# Side-chain chemistry of a minibinder against a DUF5666 protein

How can a small helical protein fit a site built from strands and loops, where charged, polar and nonpolar groups lie close together? Covering nonpolar surface is generally favorable, but any polar group that loses its water needs a new partner. The target here is a DUF5666 domain-containing protein from Mesorhizobium, possibly a single domain of it.

Target sequence: MAKGIKVGDEVAITATVRRRVTEDRVSVSIPSYGFPHSIVDRTSTVKKGQHVELTGDVTQINGDLVTVNLGVPVTVNMDTLKLVTSYVPPKRKAPLVGLKKTGRASVT

Starting binder, 76 residues: NEAYEYLADYIMADVQAEKSVEKRITKLKGYIALIKRLAAAQNNPAYKRERIEIAFYLIRNLIRAKIKLSKIRAAQ

Here is the predicted structure of the unmutated complex.
């Protein structure tokens, strides 16, 4: 709870370029993630060891493990993530009669 | 072990780039069989475990893809 990251949030993780695998894709290392991951890069400007920031939405949280959609589901430790955008779901759209209790709708 | 790391990176990129669910399933099946054979041939325990972990990860992706394909076919 003190972390503030929840399902639906947009988060960032810093990855490190490992190698080019095709003309359009490079392999990166993602902290606390033990599997290969590739990203599209057509510029050929990234170098081995360079840091790149990947962003995606949180899809699941299980204790300290957070799953982020980076084109595929990637599960990492929460301490490797940075909050980018806090998600405010509109799933309770019907305000109570006579009172609007949405945190942003009744600003005056 | 460098050659294996390049192969594993290529496999994941090839799967990630494939948007057809049917083609992705076919690729995953072939890659899982390949990685399992490479794990069985590996004598170094740490490298063997790494190959087994990759195979397990690909199997999870295969299961997810098969579920997606089943849902697509049920909607037709």
């Amino acid at each position: 709870m003190a972390k503030g990251i929840k399902v639906g949030d947009e988060v960032a993780i810093t990855a490190t370029v490992r190698r080019r695998v095709t003309e359009d894709r490079v392999s990166v290392s993602i902290p606390s993630y033990g599997f290969p991951h590739s990203i599209v890069d057509r510029t050929s400007t990234v170098k081995k060891g360079q840091h790149v920031e990947l962003t995606g939405d949180v899809t699941q949280i299980n204790g300290d493990l957070v799953t982020v959609n980076l084109g595929v589901p990637v599960t990492v430790n929460m301490d490797t993530l940075k909050l980018v955008t806090s998600y405010v779901p509109p799933k309770r759209k019907a305000p109570l009669v006579g009172l609007k209790k949405t945190g942003r709708a009744s600003v005056t | 072990n460098e050659a294996y790391e390049y192969l594993a990176d290529y496999i994941m990129a090839d799967v990630q780039a494939e948007k057809s669910v049917e083609k992705r399933i076919t690729k995953l099946k072939g890659y899982i069989a390949l990685i399992k054979r490479l794990a069985a041939a590996q004598n170094n325990p740490a490298y063997k475990r790494e190959r087994i972990e990759i195979a397990f990860y690909l199997i999870r992706n295969l299961i997810r893809a098969k579920i997606k394909l089943s849902k697509i076919r049920a909607a037709q």

All structures and outcomes below are computed predictions, not laboratory measurements. Each round makes one or two changes to the binder and compares the variant with the parent, the best design so far.

1. Glu5Gln is predicted to render the binder far less potent than its parent. Glu5, on helix 1, forms a salt bridge with target Arg19. Glutamine has nearly the same shape but no charge, and the variant cannot be placed on the target with confidence. The charge probably helps to locate the helix. The starting design remains the parent.

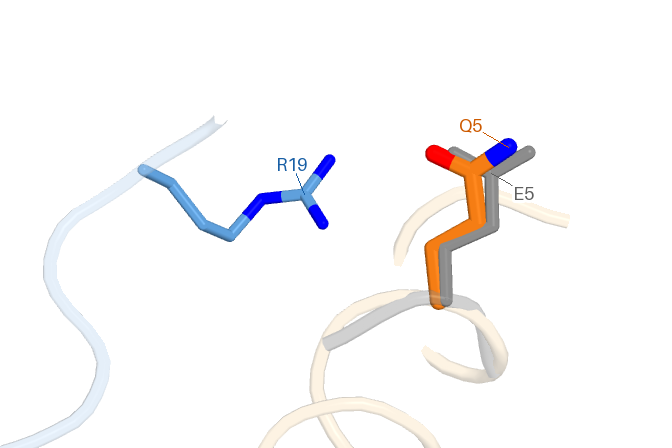
Glu5Gln laid onto the parent's pose near target Arg19, with the old side chain gray, the new one orange and the target blue. The close-ups each come from a single predicted structure, whose polar contacts are dashed; the text goes by what most predictions agree on, which may be fewer bonds.

2. Variant Tyr6Glu+Tyr57Asn has higher predicted affinity and becomes the parent. Glu6 lies against target Arg19, as the tyrosine does. On helix 3, Asn57 keeps contact with target Phe35 but gives up a hydrogen bond to Tyr33. Binder Met12 and Arg64 now reach target Val72 and Pro73, respectively. An acid near arginine may help, as may reduced bulk at position 57, but their contributions cannot be separated.

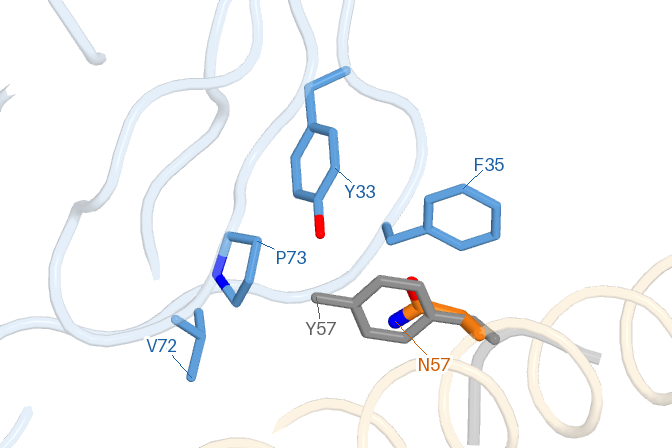
Tyr57Asn with target Tyr33, Phe35, Val72 and Pro73.

3. For predicted binding, Ala8Ile+Arg64Leu is strongly detrimental. Ile8 rests on target Pro36, which alanine only grazes, and Leu64 still meets target Pro73. However, binder Tyr10, Met12 and Ile54 lose their respective contacts with target Thr22, Val72 and Pro36. One local gain seems to come at the expense of the wider fit, and neither change is kept.

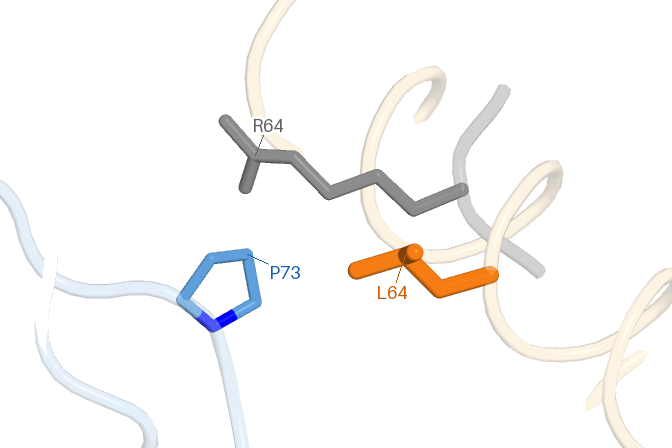
Arg64Leu beside target Pro73.

4. Asp9Gln is expected to make the binder much less potent. Asp9, on helix 1, forms salt bridges with target Arg18 and Arg19 and a hydrogen bond with Ser27. A neutral amide can hydrogen-bond but cannot balance those positive charges, which may explain why no reliable pose emerges. Asp9 stays.

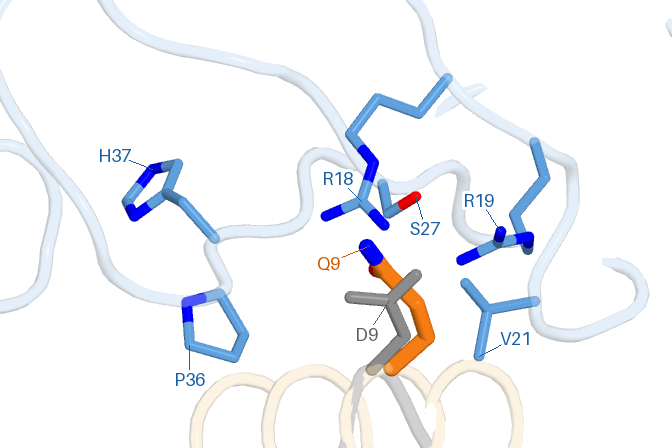
Asp9Gln laid onto the parent's pose near target Arg18, Arg19, Val21 and Ser27.

5. Variant Glu53Phe has far lower modelled affinity and is set aside. From helix 3, both side chains only brush target Phe35, so the new ring gains no real aromatic packing. Binder Met12 also loses target Val72. These small differences do not explain the size of the drop.

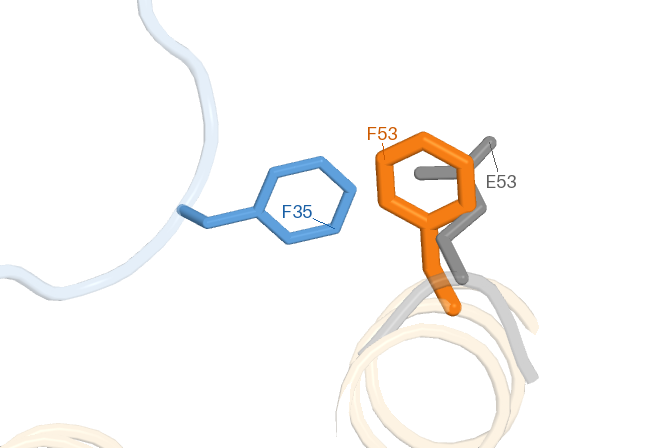
Glu53Phe near target Phe35.

6. For computed binding, Arg64His is strongly beneficial, and the variant becomes the parent. Either side chain sits against target Pro73 from helix 3. Elsewhere, binder Gln16 gains a hydrogen bond to target His37 and binder Arg24 gains one to the backbone of target Gly71, while binder Asp9 leaves target Ser27. The compact ring may suit the proline better than a long, charged chain, letting other side chains settle into place.

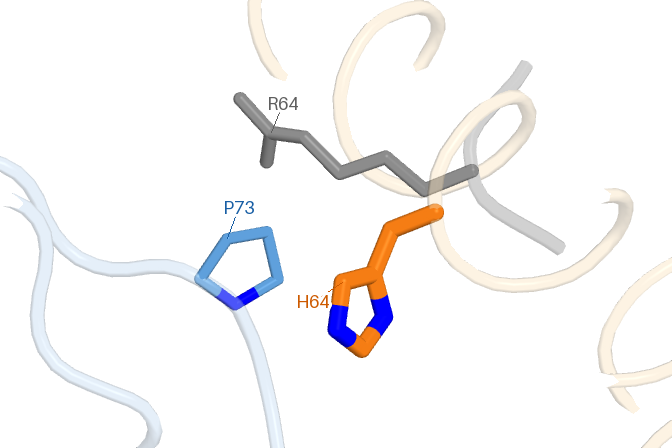
Arg64His beside target Pro73.

7. Arg60Met+His64Leu is predicted to leave the binder less potent. Arg60 lightly touches target Phe35 and Pro73, whereas Met60 has no consistent partner. Leu64 retains the Pro73 contact, but both hydrogen bonds gained in round 6 disappear. Nonpolar bulk alone may be insufficient at position 64, although the change at 60 could also be responsible. The parent stands.

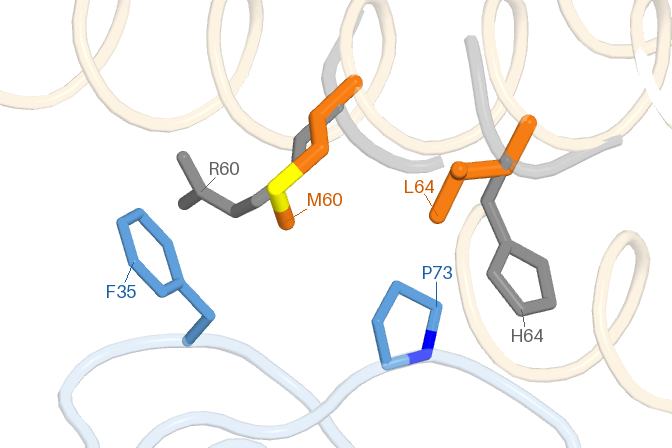
Arg60Met+His64Leu with target Phe35 and Pro73.

8. Variant Asp9Tyr has much lower predicted affinity and is dropped. Tyrosine spreads over target Arg18, Ser27 and Pro36 but forfeits both of the aspartate's salt bridges, and binder Ile54 loses target Pro36. Binder Glu6 gains a salt bridge to target Arg19, and binder Met12 and Leu58 reach target Phe35. These additions apparently cannot replace a well-placed charge.

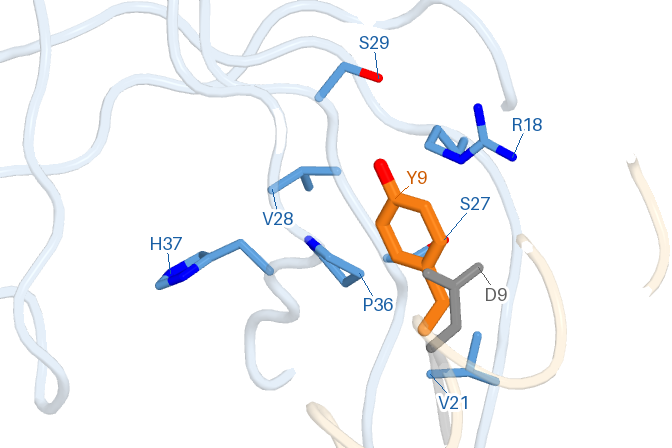
Asp9Tyr among target Arg18, Val21, Ser27 and Pro36.

9. For modelled binding, Met12Trp+Asn61Tyr is very harmful. Met12, on helix 1, spans target Pro36 and Val72, while tryptophan meets only Pro36. On helix 3, position 61 trades contact with target Pro73 for a hydrogen bond to Tyr33. Binder Asp9 and Tyr10 pick up target Ser27 and Val21, but binder Arg24 loses its backbone hydrogen bond. Either large ring could be shifting the binder, and neither is retained.

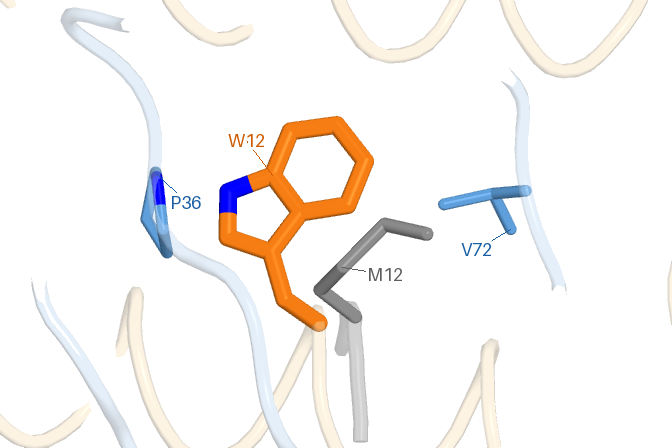
Met12Trp with target Pro36 and Val72.

10. Glu6Asp+Arg24Tyr is expected to render the binder far less potent. Tyr24, on helix 2, leans on target Val72 instead of bonding to the Gly71 backbone. Helix 1 gains contacts, including salt bridges from Asp6 to target Arg19 and from Glu5 to target Arg18. Yet binder Tyr10, Met12 and Ile54 lose the same packing as in round 3. Extra salt bridges evidently do not guarantee a better fit, and the parent is unchanged.

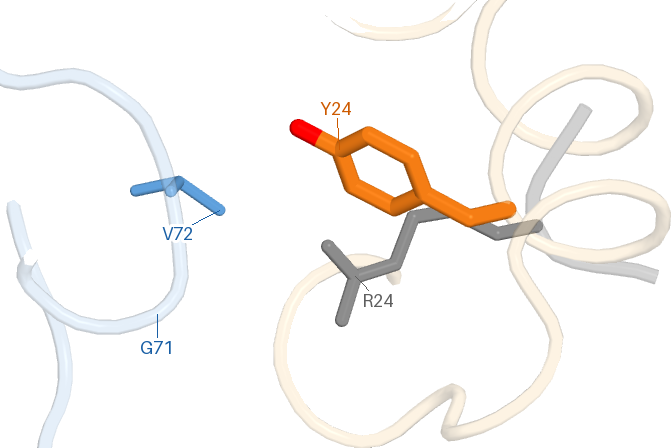
Arg24Tyr with target Gly71 and Val72.

11. Variant Met12Ile has far lower computed affinity. Isoleucine keeps target Pro36 but misses Val72, while binder Asp9 regains its hydrogen bond to target Ser27. Both side chains are nonpolar, so shape is the likely issue: methionine is long and flexible, whereas isoleucine is shorter and branches beside the backbone. Met12 stays.

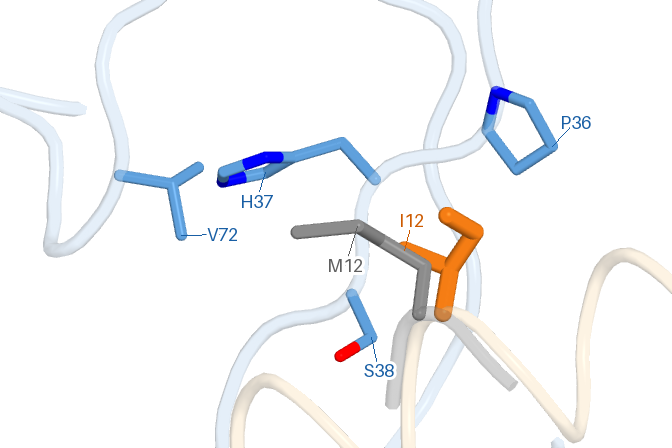
Met12Ile among target Pro36, His37, Ser38 and Val72.

12. For predicted binding, Arg24Tyr alone is detrimental and is not kept. The hydrogen bond to the backbone of target Gly71 again gives way to packing against Val72, suggesting that the polar contact is worth more here. The loss is milder than in round 10, which implies that Glu6Asp adds to the harm in that pair.

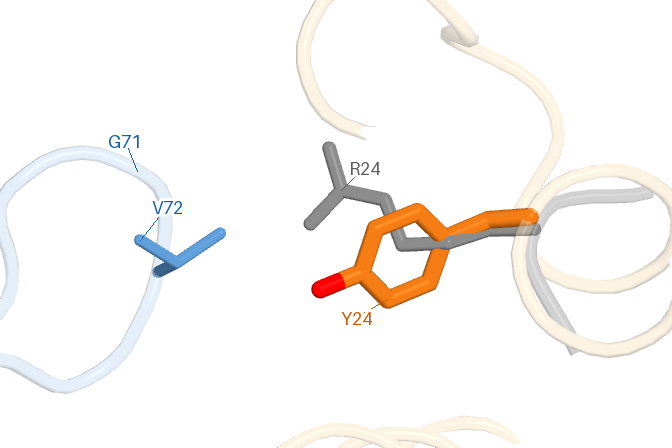
Arg24Tyr beside target Gly71 and Val72.

13. Asp9Glu is predicted to leave the binder about as potent as the parent. Glutamate preserves both salt bridges to target Arg18 and Arg19 and the contact with Val21. It also reaches target Ser27 and Pro36, while binder Ile54 loses Pro36. Read alongside rounds 4 and 8, this suggests that charge matters more than exact length. The parent keeps Asp9.

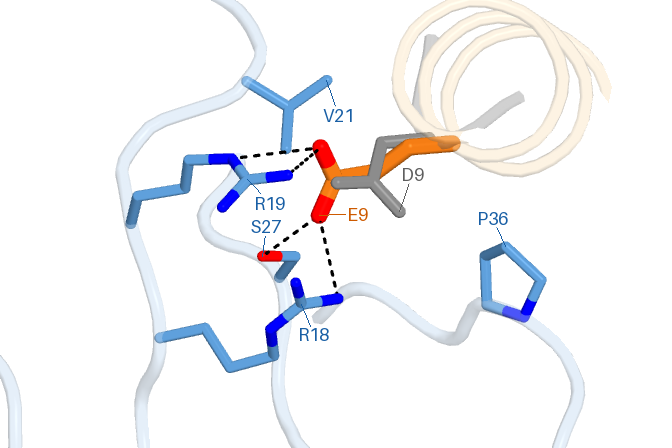
Asp9Glu with target Arg18, Arg19, Val21, Ser27 and Pro36.

14. Variant Ala55Ile has similar modelled affinity and is not carried forward. Neither side chain at this helix 3 position makes a lasting contact with the target, so the added nonpolar surface presumably has nothing there to cover.

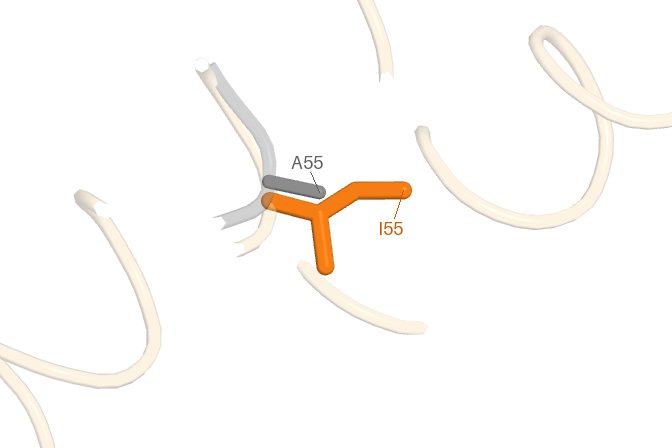
Ala55Ile, with no target residue close enough to draw.

15. For computed binding, Glu6Gln+Asp9Met is strongly detrimental. In the parent, Glu6 only skims target Arg19, while Asp9 pairs with both Arg18 and Arg19. With both acids gone, the variant has no dependable pose. Earlier rounds make position 9 the likelier cause, though this pair does not isolate it. Both acids stay.

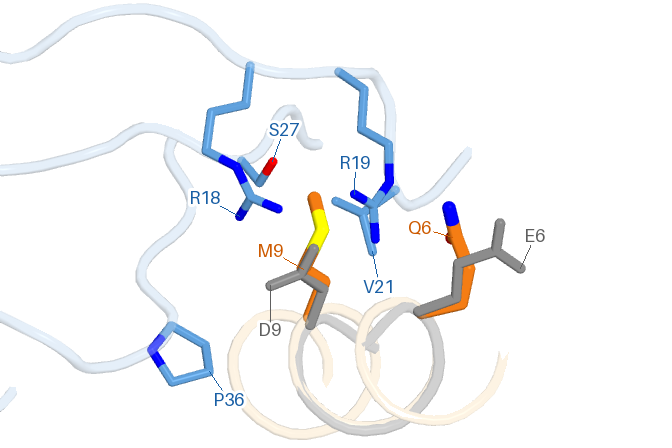
Glu6Gln+Asp9Met laid onto the parent's pose near target Arg18, Arg19, Val21 and Ser27.

16. Ile54Ala is expected to leave potency roughly unchanged. Ile54, on helix 3, rests on target Pro36, whereas alanine meets Phe35, as binder Met12 and Leu58 now do too. Repacking around this target loop may compensate for the smaller side chain. The parent stands.

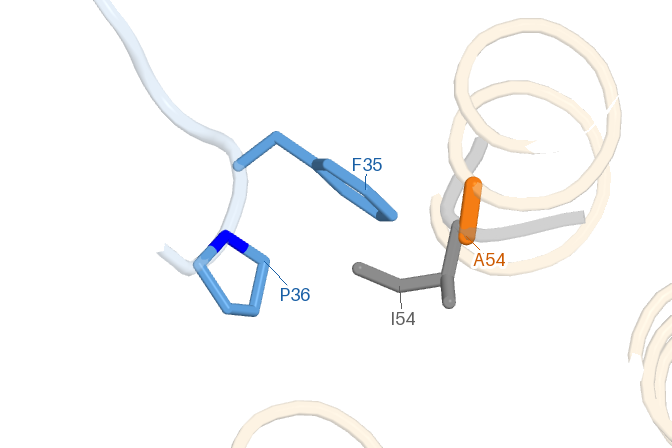
Ile54Ala with target Phe35 and Pro36.

17. Variant Gln16Leu+Asn61Trp has much lower predicted affinity and is discarded. Gln16, on helix 1, hydrogen-bonds to target His37 and Ser38, including the serine's backbone. Leucine still touches target His37 and Val72 but cannot make those bonds. Trp61 covers target Val72 and Pro73 and bonds to the proline's backbone. Binder Asn57 gains a hydrogen bond to target Tyr33, and binder Met12 loses target Val72. Lost polar pairing and crowding by tryptophan are both plausible causes.

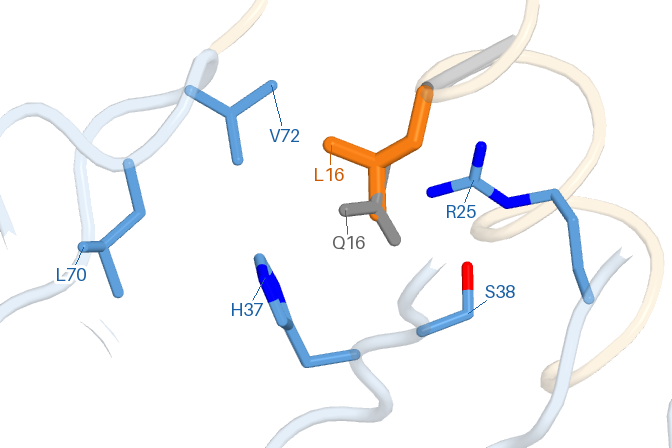
Gln16Leu among target Arg25, His37, Ser38, Leu70 and Val72.

18. For modelled binding, Asn57His is detrimental. Histidine keeps target Phe35 and adds packing and a hydrogen bond with Tyr33, but binder Met12 loses target Val72. The starting design, with Tyr57, also lacks that Met12 contact, so a ring here may disturb the fit elsewhere. Asn57 stays.

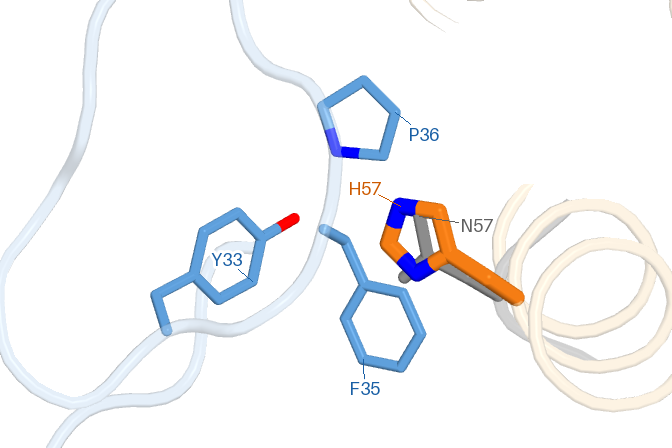
Asn57His with target Tyr33, Phe35 and Pro36.

19. Ile54Phe is predicted to render the binder more potent, and the variant becomes the parent. Phenylalanine keeps the contact with target Pro36, and aromatic rings often pair well with proline. Binder Glu53 now lies against target Phe35, and binder Asn57 hydrogen-bonds to target Tyr33. The ring may seat helix 3 more snugly along this loop.

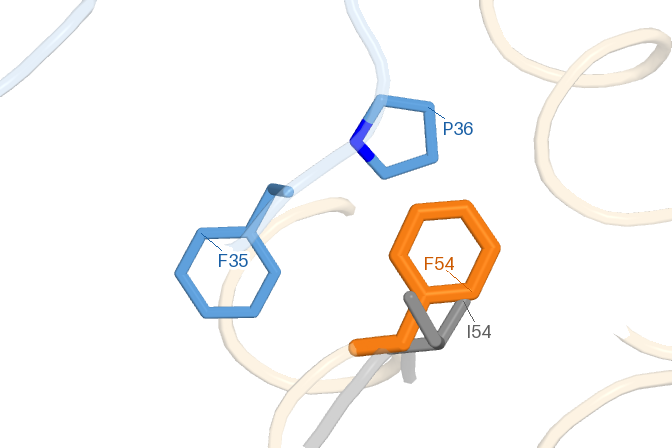
Ile54Phe with target Phe35 and Pro36.

The best design overall carries Tyr6Glu+Ile54Phe+Tyr57Asn+Arg64His. It is predicted to bind far better than the starting design, and its interface is modelled with confidence.

Final sequence: NEAYEELADYIMADVQAEKSVEKRITKLKGYIALIKRLAAAQNNPAYKRERIEFAFNLIRNLIHAKIKLSKIRAAQ

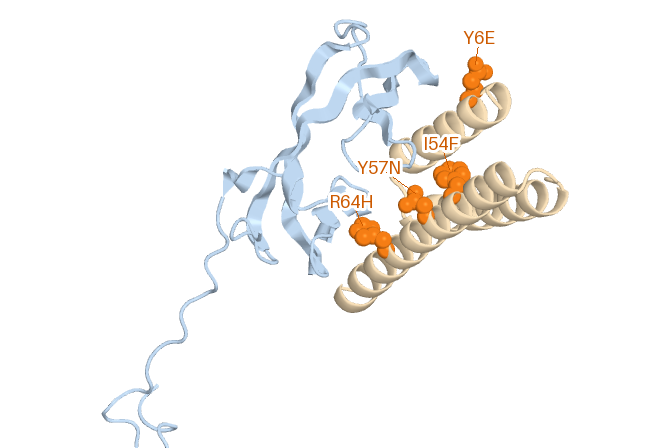
The whole final complex, with the target pale blue, the binder pale orange and the side chains that differ from the start as orange spheres.

On helix 1, the predictions favor an acid at position 9, either aspartate or glutamate, facing target Arg18 and Arg19. Glu5 is also worth keeping, on the evidence of the starting design. They favor flexible methionine at 12 against target Pro36. Glutamine at 16 supplies hydrogen bonds to target His37 and Ser38, although it is never changed alone. On helix 2, arginine at 24 is preferred to tyrosine, probably for its bond to the backbone of target Gly71.

On helix 3, the predictions favor a ring against each of two target prolines: Phe54 on Pro36 and His64 on Pro73. Between them, the best design uses small asparagines at 57, beside target Tyr33 and Phe35, and at 61, beside target Pro73.

The predictions argue against neutralizing positions 5 or 9, and against isoleucine at 12, phenylalanine at 53 or histidine at 57. Large rings at 12 or 61 and leucine at 16 or 64 also fare poorly, though only paired changes test them. Above all, judge a new contact by what happens to the whole interface, since several variants add a salt bridge or hydrogen bond and still lose predicted affinity.